An isoleucine near the start of the chain offers a greasy foothold on an otherwise largely polar helical face of the target, a C_GCAxxG_C_C family protein from Erysipelotrichaceae. The binder modeled against this face was a helical miniprotein of 75 residues. All structures and binding effects described here were computed, and none has been tested by experiment.

Target sequence: MNHKIQAITNFEKGYNCAQAVACAYADDLGIDEELLFRLTEGFGGGFAHMGYMCGTLSGLTIVESYRKCRDMKHMPNGKLETYAHIQPIIQAFQKEIKAVNCKDILEKGDQTLINGKKKCCRSCVMMACDLLDHPWIEN

Starting binder: QFRAFIRRVLRAGSDAEEDRSVDELFDEIFRYAEELFQRAKRRSGRGSSAAEDEALYQRFLNELLAELMEELAEQ

Computed backbone of the complex, before any changes:
């Protein structure tokens, strides 16, 4: 239940932002943590250090995709329902953090160091967990 | 020792605002990891590189974080 604490622990152990967020939900999803760790490795630093989409949003999207994904064998609904579920979550992140790209967050965010890591990155980890744990998001 | 420390800081944060409580929890853990690192470094009596210092600090931090996760899993 302490997903935020788990995600920060992951981050402080050396997980990248995507790994930190996604792996914190492994038990909730019934997924092996190592599998999530491996699948999210490349999304760090805004997609392989390219400064694109924030890794915490990538991790968040993996969690919500797994929760919401259509039945692979019965696909009467479209992938559009999954998109409609995730879009307001990303919009809420953007409204609060004022950016979605890793590059913009690192350039414009709080540069204060907490244990050698920028506070803006830690704030994104915490925000992603808040959005994932909010009751209206889980429905 | 790690267990006793972790239990104390978790109890102390129970009444605070959630985000502030989380920040204070990790601040206490970082502070204690730094203290353990400094004690061990003084005890060794040898000079060390920045990389060796970072590795030693991280080792203490990881031990505290492992105990934190163990205590939270019991809840």
């Amino acid at each position: 239940m302490n997903h935020k604490i788990q995600a920060i622990t992951n981050f402080e152990k050396g997980y990248n932002c995507a790994q930190a967020v996604a792996c914190a939900y492994a038990d909730d999803l019934g997924i092996d943590e190592e599998l999530l760790f491996r699948l999210t490795e490349g999304f760090g630093g805004g997609f392989a250090h390219m400064g694109y989409m924030c890794g915490t949003l990538s991790g968040l999207t993996i969690v919500e995709s797994y929760r919401k994904c259509r039945d692979m064998k019965h696909m009467p609904n479209g992938k559009l329902e999954t998109y409609a579920h995730i879009q307001p979550i990303i919009q809420a992140f953007q409204k609060e953090i004022k950016a979605v790209n890793c590059k913009d967050i690192l350039e414009k965010g709080d540069q204060t160091l907490i244990n050698g890591k920028k506070k803006c990155c830690r704030s994104c980890v915490m925000m992603a967990c808040d959005l994932l744990d909010h009751p209206w998001i889980e429905n | 020792q790690f267990r006793a420390f972790i239990r104390r800081v978790l109890r102390a944060g129970s009444d605070a605002e959630e985000d502030r409580s989380v920040d204070e929890l990790f601040d206490e853990i970082f502070r204690y990891a730094e203290e353990l690192f400094q004690r061990a470094k003084r005890r060794s009596g040898r000079g060390s590189s920045a990389a060796e210092d970072e590795a030693l600090y991280q080792r203490f931090l990881n031990e505290l974080l492992a105990e934190l996760m163990e205590e939270l899993a019991e809840q």

That isoleucine, the target's Ile5, was initially surrounded by Val22, Leu25 and Phe26 from the binder's second helix and Leu68, Met69 and Leu72 from its third. Nearby, binder Asp19 and Asp23 formed salt bridges with target Lys4 and Arg122. Farther along, binder Phe30, Tyr57, Gln58 and Leu65 met the region around target Glu12 and Asn115.

## Candidate 1: Leu68 and Met69

L68I/M69F was predicted to weaken binding greatly. In the third helix, Leu68 had touched the target's Ile5, while Met69 lay across Ile5, Gln6 and Thr9. The new complex could not be modeled reliably. A chain branched near the backbone and a rigid ring may have fitted less easily than the residues they replaced.

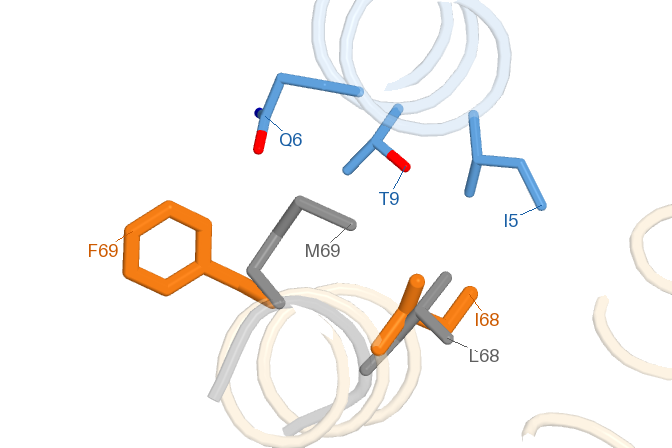
L68I/M69F near target Ile5, Gln6 and Thr9, with old side chains in gray, new ones in orange and target residues in blue. These views use one predicted model apiece and draw its polar contacts as dashes; the description keeps to bonds found in a majority of the models.

## Candidate 2: Leu25 and Met69

L25M/M69N gave a poorer predicted binder. Met25 preserved the contact with target Ile5, but Asn69 exchanged methionine's broad nonpolar contact for a hydrogen bond to Gln6. Binder Glu18 and Leu65 gained contacts, whereas Val22 left Ile5 and Gln58 lost its hydrogen bond to the target's Glu12 backbone. The gains probably did not repay these losses.

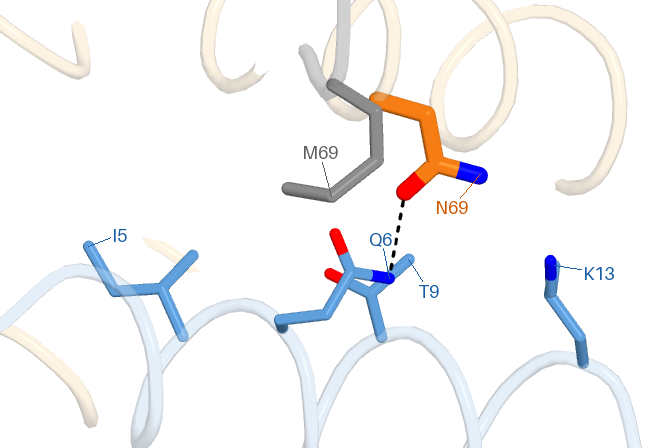
M69N beside target Ile5, Gln6, Thr9 and Lys13.

## Candidate 3: Leu25, Phe26 and Leu68

L25W/F26L/L68M was computed to be highly unfavorable. All three original residues had touched target Ile5, and Phe26 also covered Ile8 and Thr9. No dependable binding geometry emerged. Shrinking the central ring while enlarging its neighbor may have deformed the hydrophobic cluster.

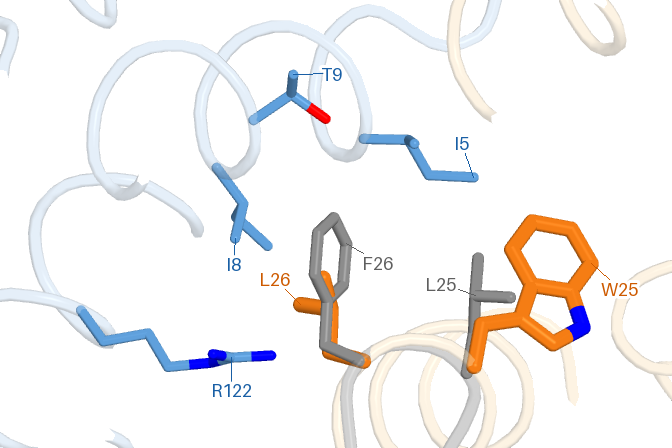
L25W and F26L, laid onto the earlier design's pose, with target Ile5, Ile8, Thr9 and Arg122.

## Candidate 4: Val22 and Phe30

V22I/F30L left predicted binding essentially unchanged. In the second helix, the larger Ile22 reached target Lys4 as well as Ile5, and Leu30 kept Glu12 but traded Asn115 for Ile114. Binder Asp27 gained salt bridges to Lys119 and Arg122, while Leu25 and Leu68 left Ile5 and Tyr57 lost its hydrogen bond to Asn115. The changes apparently balanced, and the starting design was retained.

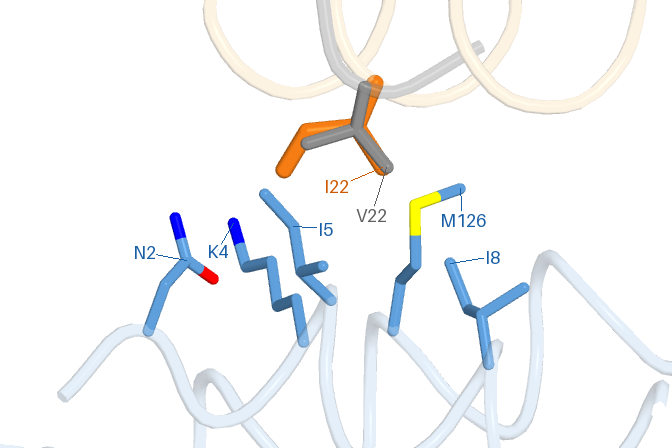
V22I among target Asn2, Lys4, Ile5, Ile8 and Met126.

## Candidate 5: Asn62 and Met69

The N62R/M69L candidate was predicted to bind far more weakly. Asn62 had only grazed target Lys13, whereas Met69 had spanned Ile5, Gln6 and Thr9. The candidate's placement was uncertain, but arginine could have been repelled by the lysine, and branched leucine may have followed the surface less well than methionine.

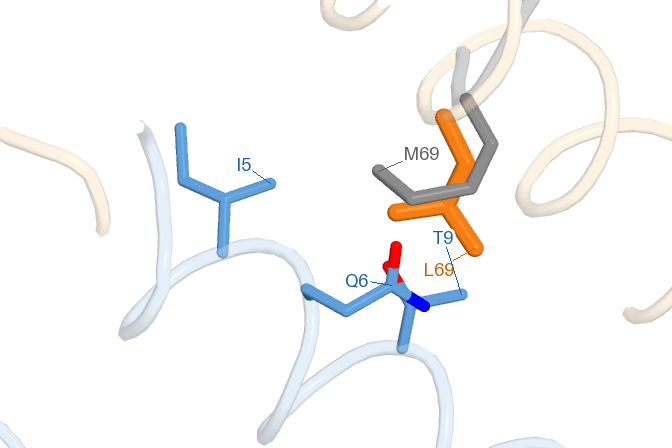
M69L, laid onto the earlier design's pose, with target Ile5, Gln6 and Thr9.

## Candidate 6: Asp23 and Phe26

D23N/F26Y made a much poorer predicted binder, with no trustworthy model of the complex. Asparagine removed the charge that had paired Asp23 with target Arg122. Tyrosine added a hydroxyl to the ring resting against Ile5, Ile8 and Thr9, where it might have been buried without a partner. Either could have been costly.

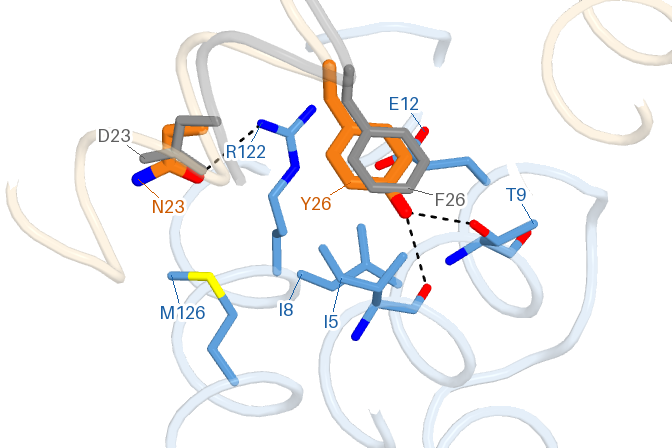
D23N/F26Y with target Ile5, Ile8, Thr9, Glu12, Arg122 and Met126.

## Candidate 7: Glu18 and Val22

E18A/V22F was computed to be strongly unfavorable. Glu18 had merely brushed target Lys4, while Val22 sat against Ile5. The modeling did not settle on a bound arrangement. Since isoleucine had been accommodated at position 22, the phenyl ring may have exceeded the available space, although alanine's share was not tested separately.

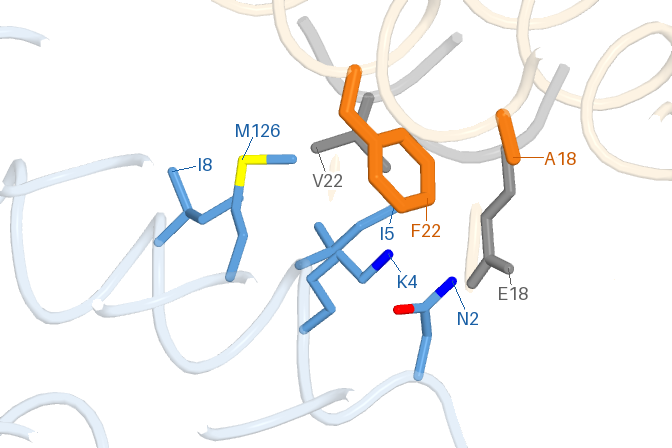
E18A/V22F with target Asn2, Lys4, Ile5, Ile8 and Met126.

## Candidate 8: Glu18 and Val22

E18P/V22I was predicted to strengthen binding and became the best design so far. Ile22 again touched both Lys4 and Ile5 of the target, although binder Leu25 and Met69 drew away from Ile5. Pro18 made no lasting contact, but proline restricts the backbone and may have steadied the early part of the second helix. Because V22I had also appeared in a neutral candidate, the gain could be assigned only to the pair.

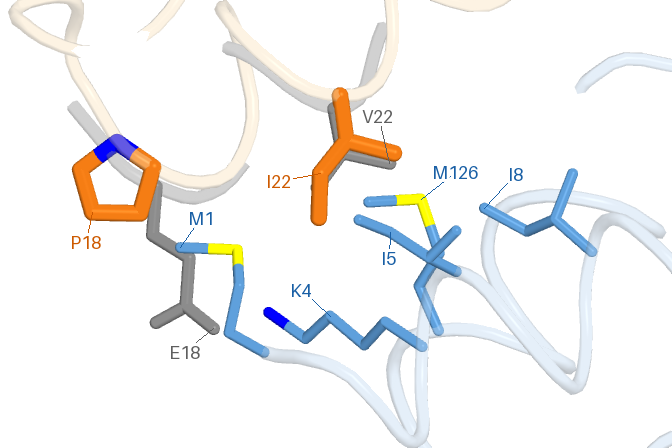
E18P/V22I with target Met1, Lys4, Ile5, Ile8 and Met126.

## Candidate 9: Glu63 and Ala66

Adding E63R/A66D produced a better predicted binder, and both substitutions were carried forward. Neither third-helix position had been in steady contact with the target. Asp66 now formed a salt bridge with target Lys13, which neighboring Leu65 also came to touch, while Arg63 stayed clear of the interface. The new charge pair was the likeliest explanation, though it was not tested alone.

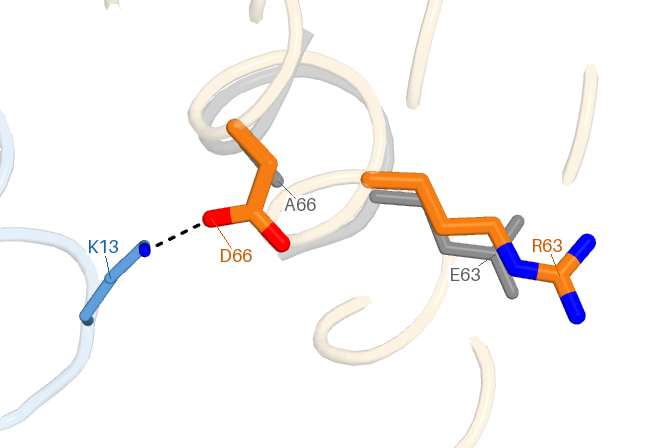
E63R/A66D with target Lys13.

## Candidate 10: Asp19, Phe30 and Leu65

D19S/F30W/L65F was predicted to weaken binding severely relative to the best design so far. Serine gave up Asp19's salt bridge to target Lys4, though it also removed a negative charge near Asp130. Larger rings replaced Phe30, then against Glu12, Ile114 and Asn115, and Leu65, against Thr9, Glu12 and Lys13. With no credible bound structure, lost attraction and crowding both remained possible causes.

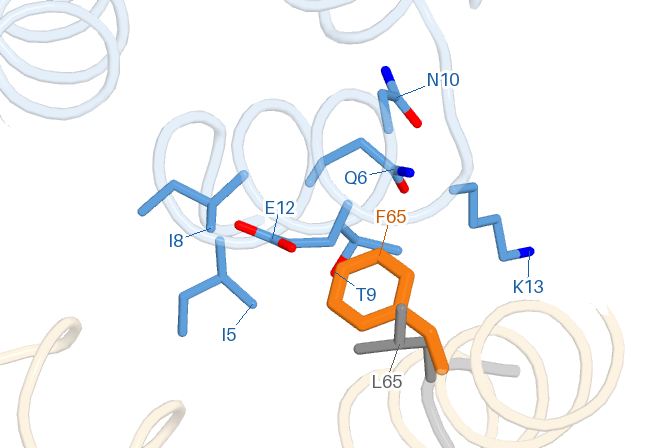
L65F, laid onto the earlier design's pose, with target Ile5, Gln6, Ile8, Thr9, Asn10, Glu12 and Lys13.

## Candidate 11: Leu61 and Asn62

With L61G/N62F, the binder was predicted to bind much more weakly, and its position became uncertain. Leu61 had only skimmed target Glu12 and Asn115, and Asn62 Lys13, so lost contacts explained little. Glycine may have loosened the third helix, and phenylalanine may have been ill suited to this charged edge.

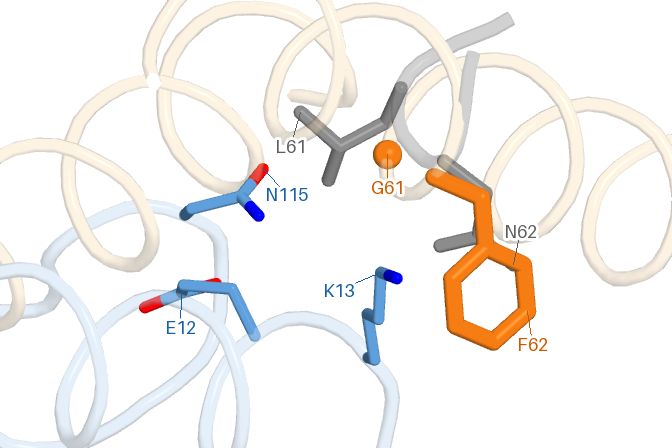
L61G/N62F, laid onto the earlier design's pose, with target Glu12, Lys13 and Asn115.

## Candidate 12: Gln58 and Met69

Q58L/M69L was a far poorer predicted binder. Leu69 kept methionine's contacts with target Gln6 and Thr9, and binder Ile22 gained one with Met1. Leu58, however, could not replace glutamine's hydrogen bond to the Glu12 backbone and lost touch with the target. That was the clearest loss, but M69L had now appeared in two unfavorable candidates and could have contributed.

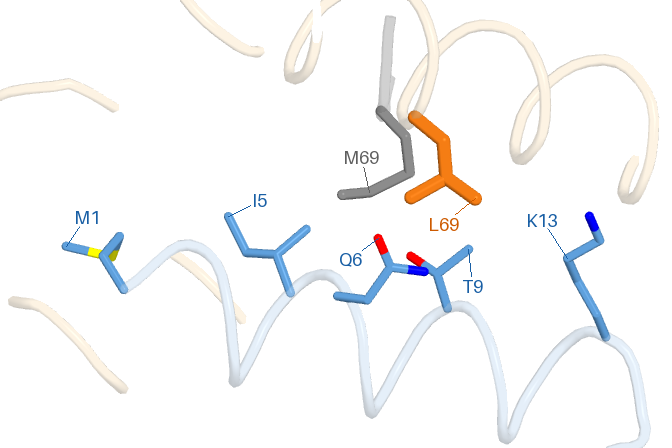
M69L with target Met1, Ile5, Gln6, Thr9 and Lys13.

## Candidate 13: Phe30, Phe37 and Arg39

F30M/F37A/R39A was computed to be very unfavorable and yielded no convincing complex. Of these second-helix residues, only Phe30 had consistently met the target, at Glu12, Ile114 and Asn115. Leucine had been tolerated there in candidate 4, so losing the ring was not an obvious explanation. Trimming the other two side chains may have undermined the binder's own fold.

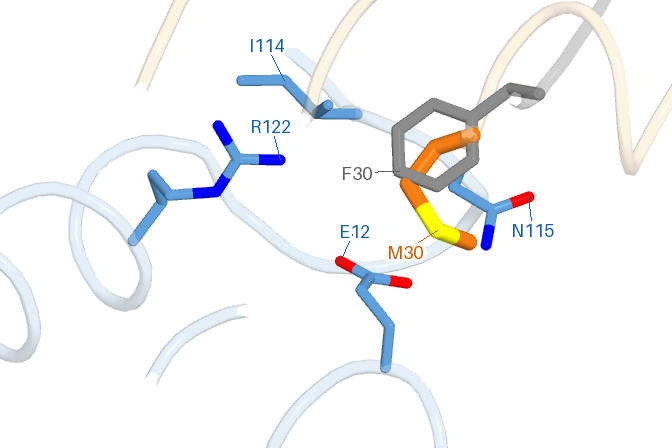
F30M, laid onto the earlier design's pose, with target Glu12, Ile114, Asn115 and Arg122.

## Candidate 14: Ile22 and Asn62

I22S/N62Y was predicted to weaken binding sharply, leaving the docked arrangement unresolved. Small, polar serine probably could not cover target Lys4 and Ile5 as Ile22 had. Tyrosine also placed another large side chain where Asn62 had lightly touched Lys13, so the penalty could have arisen at either site.

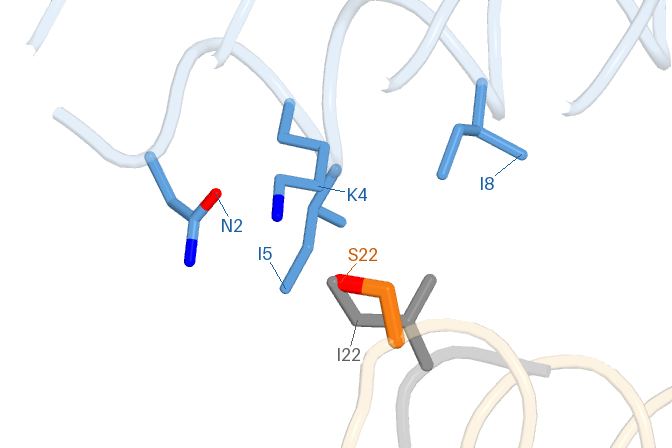
I22S with target Asn2, Lys4, Ile5 and Ile8.

## Candidate 15: Asp23 and Met69

The computed effect of D23E/M69Q was heavily unfavorable. Gln69 retained the contacts with target Gln6 and Thr9 and added a hydrogen bond to Lys13. Glu23, despite keeping the negative charge, lost the salt bridge and scarcely reached Arg122. This suggested that side-chain length mattered for the ion pair, although a polar residue at position 69 may also have carried a cost.

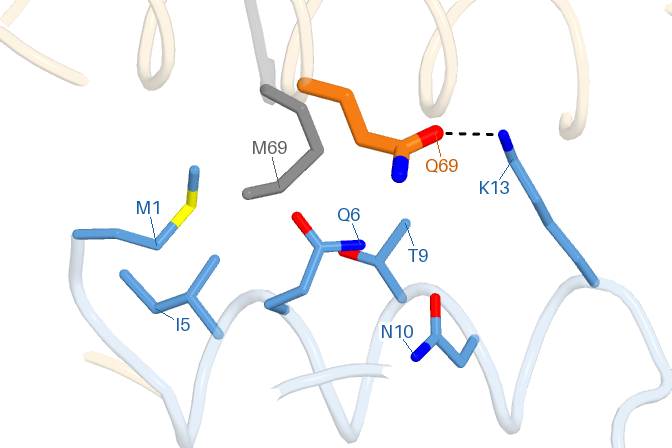
M69Q with target Met1, Ile5, Gln6, Thr9, Asn10 and Lys13.

## Candidate 16: Ile6, Gly13 and Asp15

The I6L/G13P/D15P candidate was predicted to bind more tightly, and all three substitutions were kept. Position 6 lay in the binder's first helix and the others in the following loop. None held a contact with the target before or after, so the contacts did not explain the gain. The prolines may have stiffened the loop, and leucine may have suited the helix better.

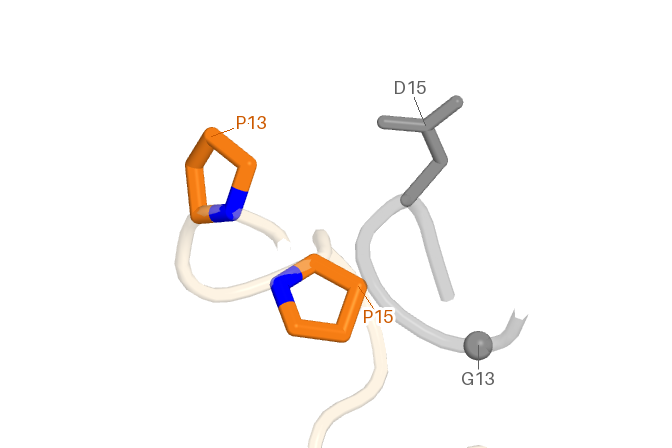
G13P and D15P, with the old binder laid onto the new pose and no target residue close enough to be drawn.

## What the predictions favor

Candidate 16 was the best design overall, combining E18P/V22I, E63R/A66D and I6L/G13P/D15P. It was a far better predicted binder than the start, and its interface was modeled with confidence.

Final binder: QFRAFLRRVLRAPSPAEPDRSIDELFDEIFRYAEELFQRAKRRSGRGSSAAEDEALYQRFLNRLLDELMEELAEQ

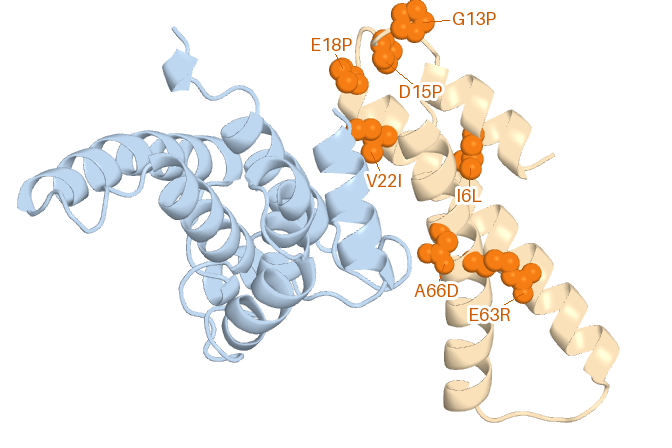
The whole final complex, with the target in pale blue, the binder in pale orange and side chains that differ from the start as orange spheres.

The predictions favored a close-fitting hydrophobic cover for the target's first helix. Binder Ile22, Phe26, Leu68 and Leu72 surrounded Ile5, with Ile22 also reaching Met126, while Leu65 and flexible Met69 continued the surface over Thr9. Around this core, the preferred partners were short acidic side chains: Asp19 for target Lys4, Asp23 for Arg122 and Asp66 for Lys13. At the far end, Phe30 lay against Glu12 and Asn115, while Gln58 and Tyr57 supplied hydrogen bonds to the Glu12 backbone and Asn115, respectively. Prolines in and just after the binder's first loop accompanied gains without touching the target.

Substitutions were always tested in combination, so the cautions are provisional. The predictions argued against new bulky rings at the interface, large residues at position 62, serine at 22, glycine within the third helix and every tested replacement of Met69. They also disfavored giving up the aspartate salt bridges or the Gln58 hydrogen bond, even when contacts were gained elsewhere.